Mutating a nanobody against a Streptomyces SDR family oxidoreductase

Target, the oxidoreductase or possibly one domain of it: MRRLDGKVALVSGTAGDHGRAVALRFAAEGALVVGGDLLHEEAVETQRLIAREGGIALTAGPLGVTDEGSLHRWVEDAVDAFGGIDIVYANTGAVRFGSVDGRPDCGFALRAEQKSVWLTAHAAWSHLVRSRGCILTDSWRRGVIELTWHIAVEGAPHGIRANSVGPGVLDAAVYLASDEASHISGTHLVVDGGRSAVTPGAAH

Starting nanobody: QLQLVESGGGLVQAGGSMRLSCAASRNIQYFIMGWHRQAPGKQRELVAKINLRSTKYADSVKGRFTISRDNTKNTVYLQMNSLKVEDTAVYYCAAEDVSLGLDYWGQGTQVTVSS

Modelled complex:
């Protein structure tokens, strides 16, 4: 059964291993995937892999997830092609950092992940209001998890769900993106075989 | 490969109605389908387009023309009401496969609106 059939899903960072895996899985579940990455040629390869398996994908141009203009073009391309947006997967791995040697303030790099989530949600917001769609973030970082909760609170009056999920577990992402999770918003789904449920020093 | 065949054109009096059909050789569910027209001596212009969920119309036809589709018949329609002489043109069906970056065109059908 295709759990995301006919859903338009924006997936950022599709040049990377994780973003590619999400894009392929969402397409296999019937989603029409709109991908993007600053590494455009590798993101286009993800589109080709999806097409080879009979899926439908669009990667129209390079995507900079910390660039508001780039995100708006990405959203407009998706809407022009497919008429709306149902799912936004804001992959924090889509953020491209420079060298540590060339950028001494690592605080800037950490803030970039939160900035990317905020700007991605902002760019897609009016379309998610219209579709009563959802946003997923893929982070164990408290700052991104708390930002996702804030987005869930703001989205609730519009039927928009926002949840975070630990990276690397595609079944959880599919579930949270699907209509089966229609009453789930503002959560952080931990899928680690129970590791984080033990004493903190033992797990991490 | 996608083939598109238009039908339903012809002669109609101003103020009348006409429906164009575009039959596709295979499933068009995820294509951007559209109608374009080219009047004598003018550039081809977009009349209407339809994607999965939305429609868009040229300003000159808003409120008079309606694009629709029937995916079970692989067919796109253009319902044209309140026709004007300036609507006289060859009307072309077009399809865009966004996944492959390919465009497909029909042969066109003549619509002539007489006063």
């Amino acid at each position: 059964m295709r759990r995301l059939d006919g859903k338009v899903a924006l997936v950022s960072g599709t040049a990377g291993d994780h973003g590619r895996a999400v894009a392929l899985r969402f397409a296999a579940e019937g989603a029409l995937v709109v991908g993007g990455d600053l590494l455009h040629e590798e993101a286009v390869e993800t589109q080709r892999l999806i097409a080879r398996e009979g899926g439908i994908a669009l990667t129209a141009g390079p995507l900079g997830v910390t660039d508001e203009g780039s995100l708006h073009r990405w959203v407009e391309d998706a809407v022009d092609a497919f008429g709306g947006i149902d799912i936004v997967y804001a992959n924090t791995g889509a953020v491209r950092f420079g060298s540590v040697d060339g950028r001494p303030d690592c605080g800037f790099a950490l803030r970039a992940e939160q900035k990317s989530v905020w700007l991605t949600a902002h760019a897609a917001w009016s379309h998610l209001v219209r579709s009563r769609g959802c946003i997923l973030t893929d982070s164990w970082r408290r700052g991104v998890i708390e930002l996702t909760w804030h987005i869930a609170v703001e989205g609730a009056p519009h039927g928009i769900r926002a949840n975070s999920v630990g990276p690397g577990v595609l079944d959880a992402a599919v579930y949270l993106a699907s209509d089966e999770a229609s009453h789930i918003s503002g959560t952080h789904l931990v899928v680690d075989g129970g590791r984080s449920a033990v004493t903190p020093g033992a797990a991490h | 490969q996608l083939q598109l065949v238009e039908s339903g054109g012809g002669l109609v009096q101003a103020g009348g109605s006409m429906r164009l059909s575009c039959a596709a050789s295979r499933n068009i569910q995820y294509f951007i389908m559209g109608w374009h027209r080219q009047a004598p001596g003018k550039q081809r212009e977009l009349v209407a387009k339809i994607n999965l969920r939305s429609t868009k119309y040229a300003d000159s036809v808003k409120g008079r023309f309606t694009i629709s589709r029937d995916n079970t018949k692989n067919t796109v329609y253009l319902q044209m009401n309140s026709l004007k002489v300036e609507d006289t043109a060859v009307y072309y069906c077009a399809a865009e496969d966004v996944s492959l970056g390919l465009d497909y065109w029909g042969q066109g059908t003549q619509v002539t609106v007489s006063s």

The site comprised the target's strand residues V8, L32 and I56 to L58, the helical residues Q47 and V79 to F82, and nearby loops carrying G6 and G83 to D86. It offered nonpolar side chains, accessible backbone and the acidic groups of D80 and D86. Residues were numbered sequentially along each chain, without an antibody numbering scheme. Every structure and binding outcome here was predicted by computation, and none was measured.

Round 1. With Y30→G, K49→Y and N51→R, predicted binding came out far weaker than for the starting design, which remained the baseline. Binder Y30 in CDR1 had rested against target L32 and I56. In CDR2, K49 had formed a salt bridge with target D80, while N51 had hydrogen-bonded to the backbone of target V79 and D80 and touched A81 and F82. The variant could not be placed reliably on the target. It had given up a ring, a charge pair and a compact polar group together, so no single loss could be blamed.

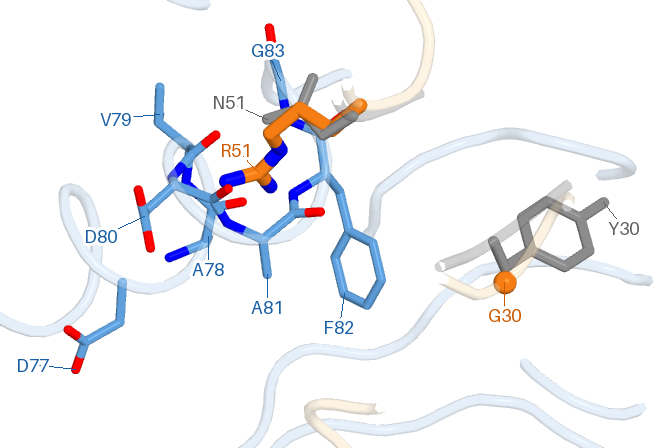
Binder N51→R and Y30→G, laid onto the earlier pose near target D77 to G83, with old side chains gray, new ones orange and target residues blue. The close-ups each come from a single predicted structure, whose polar contacts are dashed; some don't hold up in repeat predictions, and the text doesn't count them.

Round 2. All told, the Y30→F, R53→E variant was predicted to bind much more weakly, and it was dropped. Binder R53 had hydrogen-bonded to the backbone of target G6, lain against G83 and paired with D86. No dependable binding geometry emerged, but glutamate would plausibly have turned the attraction to D86 into repulsion. The mutation at binder position 30 removed only a hydroxyl and was chemically the milder one.

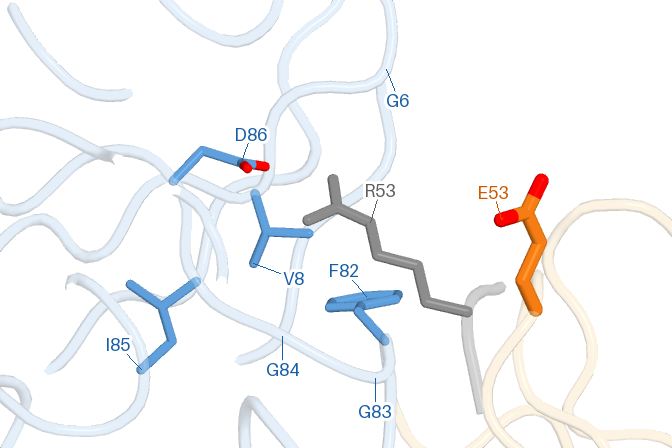
Binder R53→E, superimposed on the earlier pose near target G6, G83 and D86.

Round 3. The computed affinity of the Y30→H, L52→P variant sank far below the baseline, which stood. Binder Y30 had covered target L32 and I56, and binder L52 had leaned on target F82; where their replacements sat was uncertain. Histidine offers a smaller, more polar ring to a nonpolar patch, and proline restricts the backbone and might have reshaped CDR2.

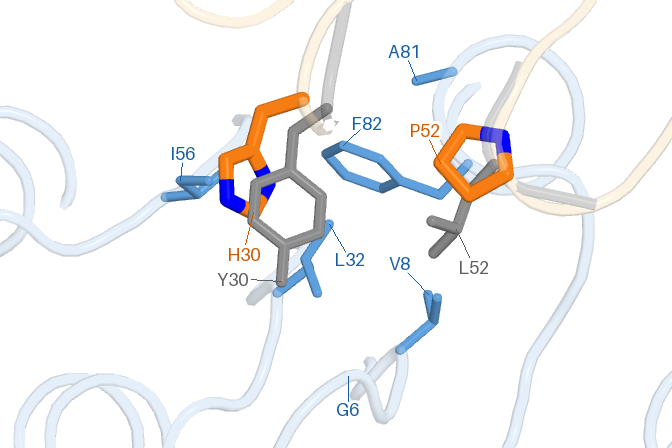
Binder Y30→H and L52→P, laid onto the earlier pose near target L32, I56 and F82.

Round 4. For the I32→M, S54→T, S99→V variant, the modelled strength of binding shrank sharply, and none of the mutations was kept. Binder I32 had contacted target A81, and binder S54 had only grazed target G83. In CDR3, S99 had hydrogen-bonded to the backbone of target A57 and, through its own backbone, to target Q47. Valine lacks serine's hydroxyl and could have forfeited the A57 bond, but without a trustworthy model of the complex the cause stayed open.

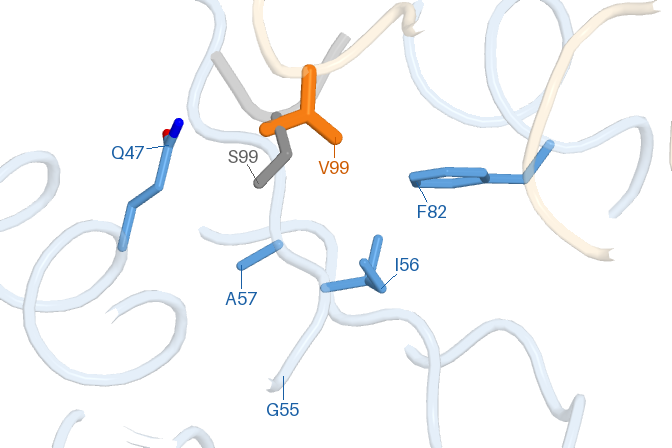
Binder S99→V near target Q47, I56 and A57.

Round 5. Binding-wise, the I28→T, F31→N variant was predicted to be improved, and it became the baseline. Neither CDR1 position held a steady contact with the target before or after. The new contacts appeared in CDR3, where V98 now reached target L58 and S99 reached target I56. Exchanging two hydrophobic side chains for polar ones may have altered how the loops settled, although contacts at the mutated positions did not explain the gain.

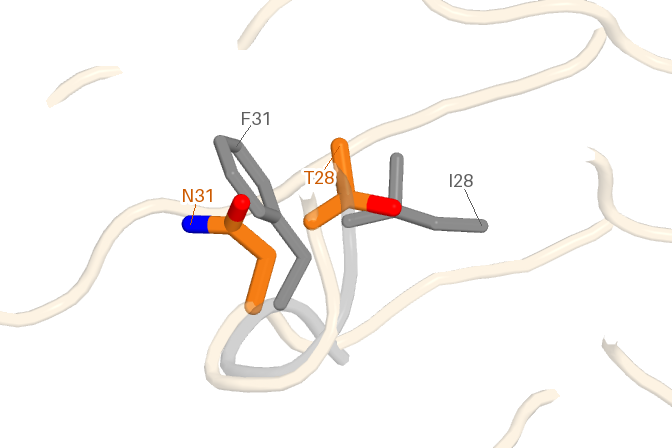
Binder I28→T and F31→N, with no target residue close enough to be drawn.

Round 6. When N51→L and R53→N were applied, predicted binding went down steeply, and the baseline was retained. The variant had no well-defined position on the target. Leucine is close to asparagine in size, but its side chain cannot hydrogen-bond to the backbone of target V79 and D80. Asparagine at binder position 53 lacks the length and charge that had served the salt bridge to target D86. Either loss could have loosened CDR2.

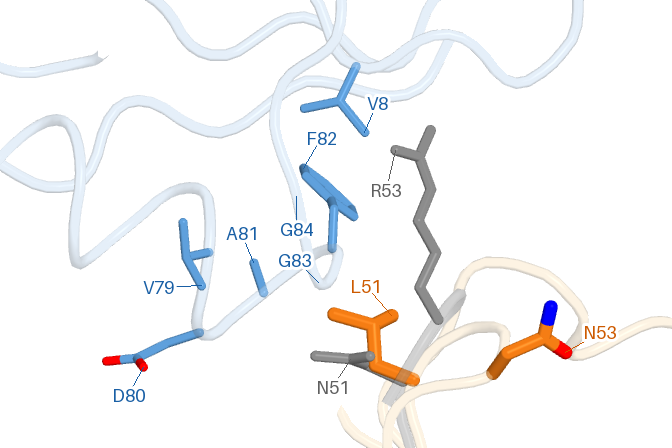
Binder N51→L and R53→N, overlaid on the earlier pose near target V8 and V79 to G84.

Round 7. With I32→R and L52→I, computed binding came out far weaker than for the baseline, and the pair was set aside. Binder I32 and L52 had made nonpolar contacts with target A81 and F82, respectively, and no reliable contacts could be assigned afterward. One mutation introduced a long, charged side chain, and the other moved a branch point next to the backbone. This round alone could not separate their effects.

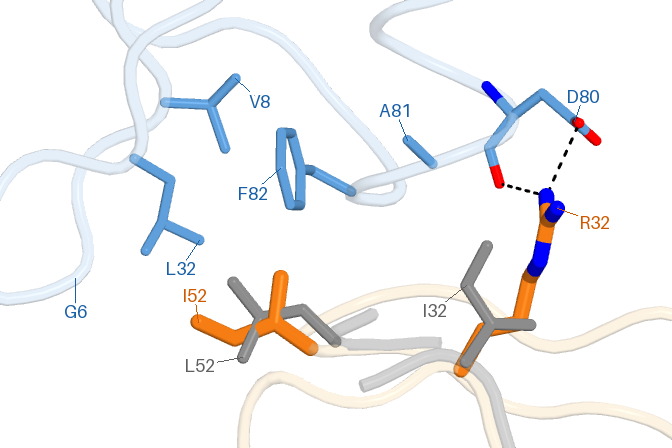
Binder L52→I and I32→R near target D80, A81 and F82.

Round 8. All told, the L52→I, V98→F, G101→N variant was expected to bind far more weakly, leaving the baseline in place. Binder V98 had nestled against target L58, A81 and F82, with a hydrogen bond from its backbone to Q47. Binder G101 had no lasting contact, though glycine may have given CDR3 useful flexibility. The variant's placement was unresolved. L52→I had now appeared in successive losses, suggesting that side-chain shape beside target F82 mattered, but it had not been tested alone.

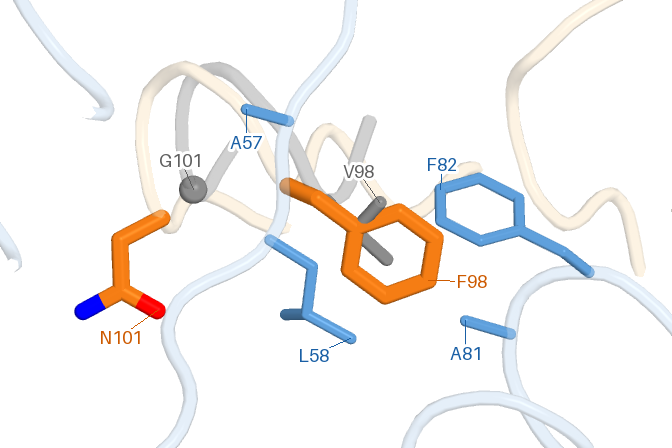
Binder V98→F and G101→N near target A57, L58, A81 and F82.

Round 9. The predicted affinity of the I32→R, E96→L, V98→F variant rose far above the baseline, and all three mutations were carried forward. Binder R32 kept the contact with target A81 and added packing and a salt bridge with D80. Binder L96 reached target A81, where glutamate had made no steady contact. Binder F98 gave up valine's contacts with target Q47 and A81, but spread across I56, A57, L58 and F82 and formed a main-chain hydrogen bond with T59. Elsewhere, binder L52 left target F82, and binder S99 lost its hydrogen bond to target Q47 and its packing with I56. The added charge pair and broader nonpolar cover seemed to outweigh these losses. I32→R and V98→F had each fared poorly alongside L52→I, so either that mutation had done the damage or they needed E96→L or each other.

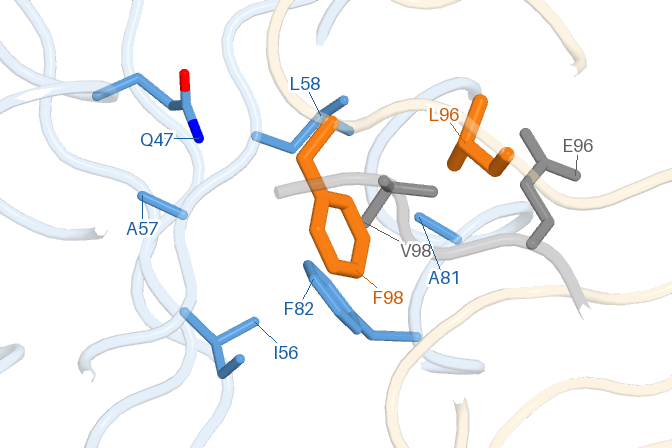
Binder V98→F and E96→L near target I56, A57, L58, A81 and F82.

Round 10. For the R53→Y, L96→I variant, the computed strength of binding shrank greatly, and the baseline held. No credible arrangement of the complex was obtained. Tyrosine could not replace the salt bridge from binder R53 to target D86, and its rigid ring might not have reached the backbone of target G6. Isoleucine kept binder position 96 hydrophobic but changed the shape presented to target A81, which could also have contributed.

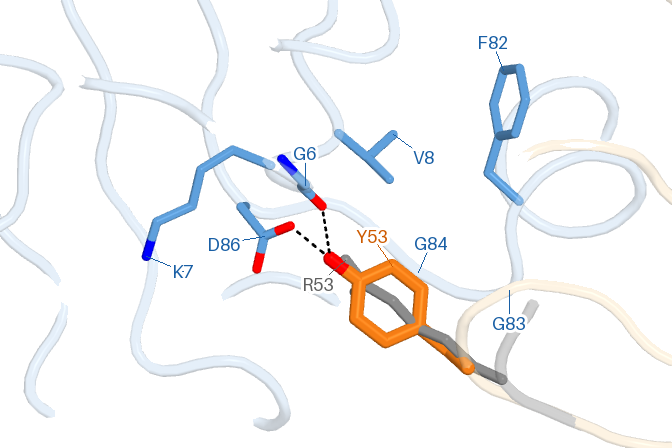
Binder R53→Y near target G6, G83 and D86.

Round 11. In predicted binding, the R53→Q, L100→G variant was severely impaired, and it was discarded. Binder L100 had only brushed target A60, whereas binder R53 had engaged target G6, G83 and D86. Glutamine can donate hydrogen bonds but is shorter than arginine and neutral, making it the likelier cause. The variant's contacts were too uncertain to read, and a floppier CDR3 remained another possibility.

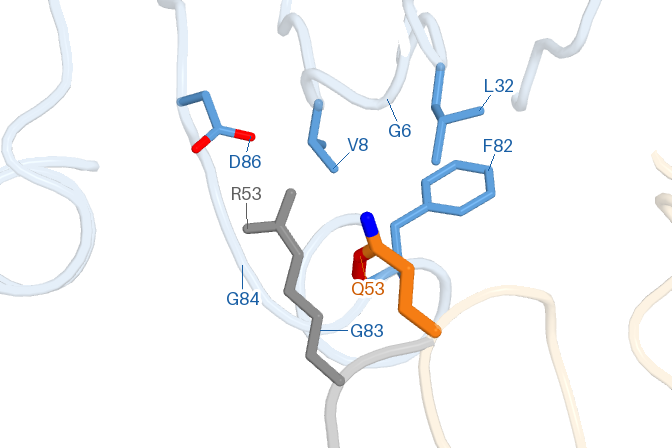
Binder R53→Q near target G6, V8, G83 and D86.

Round 12. When Y30→F and L102→A were applied, modelled binding went up, and this variant became the baseline. Binder F30 lay against target L32 and I56 as tyrosine had, so that patch apparently had no need of the hydroxyl. Binder position 102 made no persistent contact as either residue, while binder L96 gained one with target L58. Neither mutation could be given the credit alone. Still, the tolerance of F30 here pointed to R53→E as the main problem in round 2.

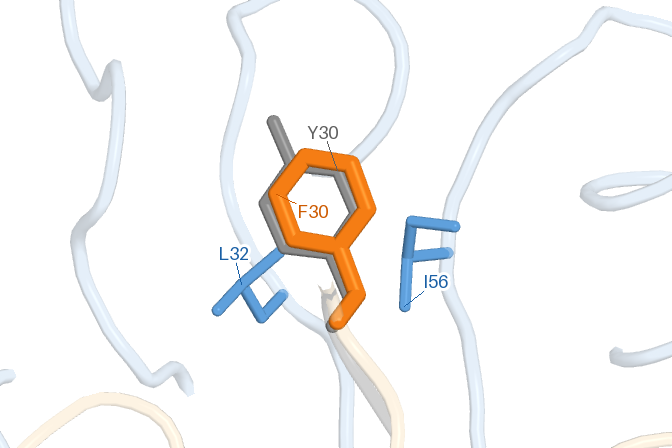
Binder Y30→F beside target L32 and I56.

Round 13. With F30→L and F98→W, predicted binding came out far weaker than for the baseline, and neither was adopted. Binder L30 still touched target I56 but no longer reached L32. Binder F98 had by now been resting on target I56, L58 and F82; tryptophan kept these, added A57 and hydrogen-bonded through its backbone to Q47. However, binder N51 lost its packing with target A81, and binder L96 lost target L58. The larger ring may have displaced its neighbours while leucine left part of its patch uncovered. Extra contacts at one position did not ensure a better interface.

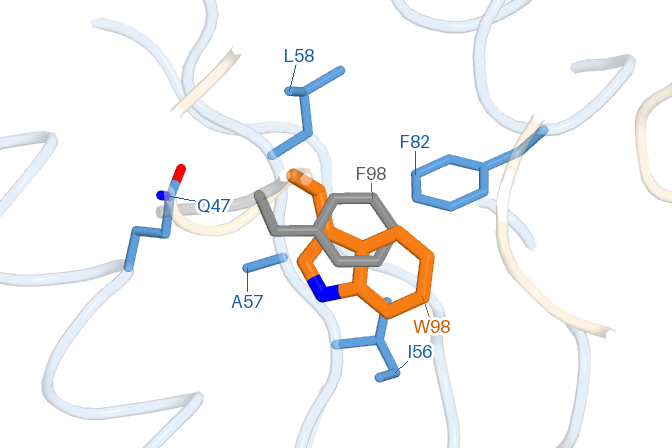
Binder F98→W near target Q47, I56, A57, L58 and F82.

Round 14. All told, the F98→I, S99→T variant was predicted to bind more weakly, and the baseline was kept. Binder I98 contacted target A57 and L58 but missed I56 and F82, and binder L96 again lost target L58. Binder T99, like serine, only skimmed target Q47. The likeliest reading was that isoleucine was too small to span the target's strand and helix as phenylalanine had.

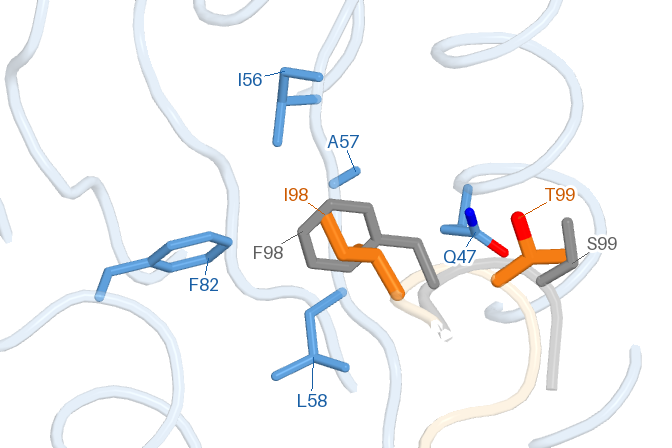
Binder F98→I and S99→T near target Q47, I56, A57, L58 and F82.

Round 15. The expected affinity of the N51→A, R53→Y variant fell far below the baseline, and it was not pursued. The model gave no convincing bound arrangement. Alanine removed the binder amide that had faced the backbone of target V79 and D80, and tyrosine again removed the charge opposite target D86. Both changes plausibly stripped CDR2 of polar anchoring.

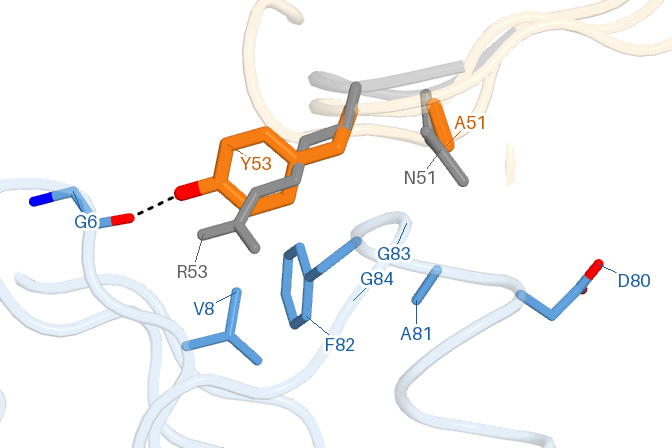
Binder R53→Y and N51→A near target G6 and D80 to G84.

Round 16. For the F30→V, N51→Y variant, the predicted strength of binding dropped sharply, and the baseline was unchanged. Valine was probably too short to cover both target L32 and I56, as the ring had. Tyrosine was probably too bulky to take asparagine's place against target V79 to F82. These remained inferences, because the variant could not be positioned with confidence.

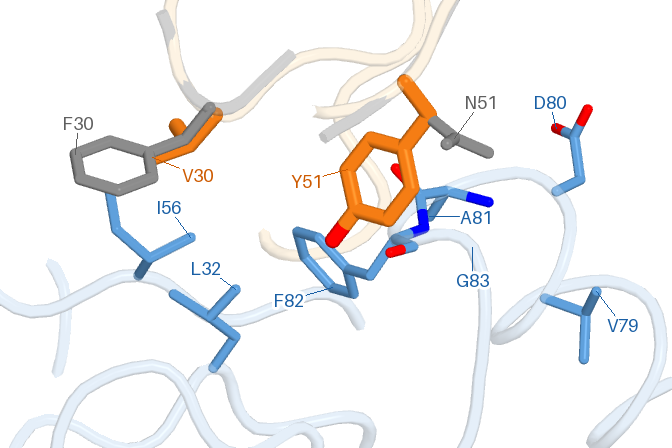
Binder N51→Y and F30→V, laid onto the earlier pose near target L32, I56 and V79 to G83.

The best design overall was the one from round 12, carrying I28→T, Y30→F, F31→N, I32→R, E96→L, V98→F and L102→A. It was predicted to bind far better than the start, and its interface was modelled with confidence.

Final nanobody: QLQLVESGGGLVQAGGSMRLSCAASRNTQFNRMGWHRQAPGKQRELVAKINLRSTKYADSVKGRFTISRDNTKNTVYLQMNSLKVEDTAVYYCAALDFSLGADYWGQGTQVTVSS

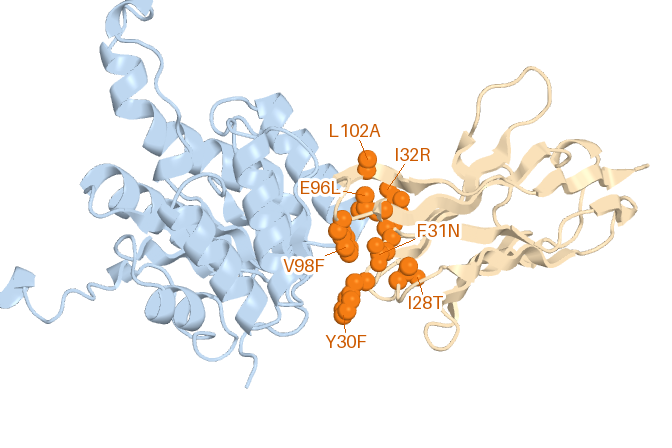
The whole final complex, with the target pale blue, the binder pale orange and the side chains that differ from the start as orange spheres.

The predictions favored a binder that combined polar anchors with well-fitted nonpolar cover. On the polar side, binder R32 and K49 supplied positive charges for target D80, binder N51 offered a small amide to the backbone of target V79 and D80, and binder R53 reached target G6 and D86. On the nonpolar side, they favored phenylalanine at binder position 30 over target L32 and I56, leucine at 96 against target L58 and A81, and phenylalanine at 98 across target I56, L58 and F82. The binder's polar T28 and N31 and small A102 accompanied gains without steadily touching the target.

The predictions disfavored every variant that replaced binder N51 or R53, put proline or isoleucine at 52, or put glycine, histidine, leucine or valine at 30. Variants that exchanged binder F98 for the larger tryptophan or the smaller isoleucine also lost ground. All of these mutations came with others, so the case against any one was indirect, but the most consistent pattern was to keep N51 and R53 and to cover the target's hydrophobic patches with phenylalanine-sized rings.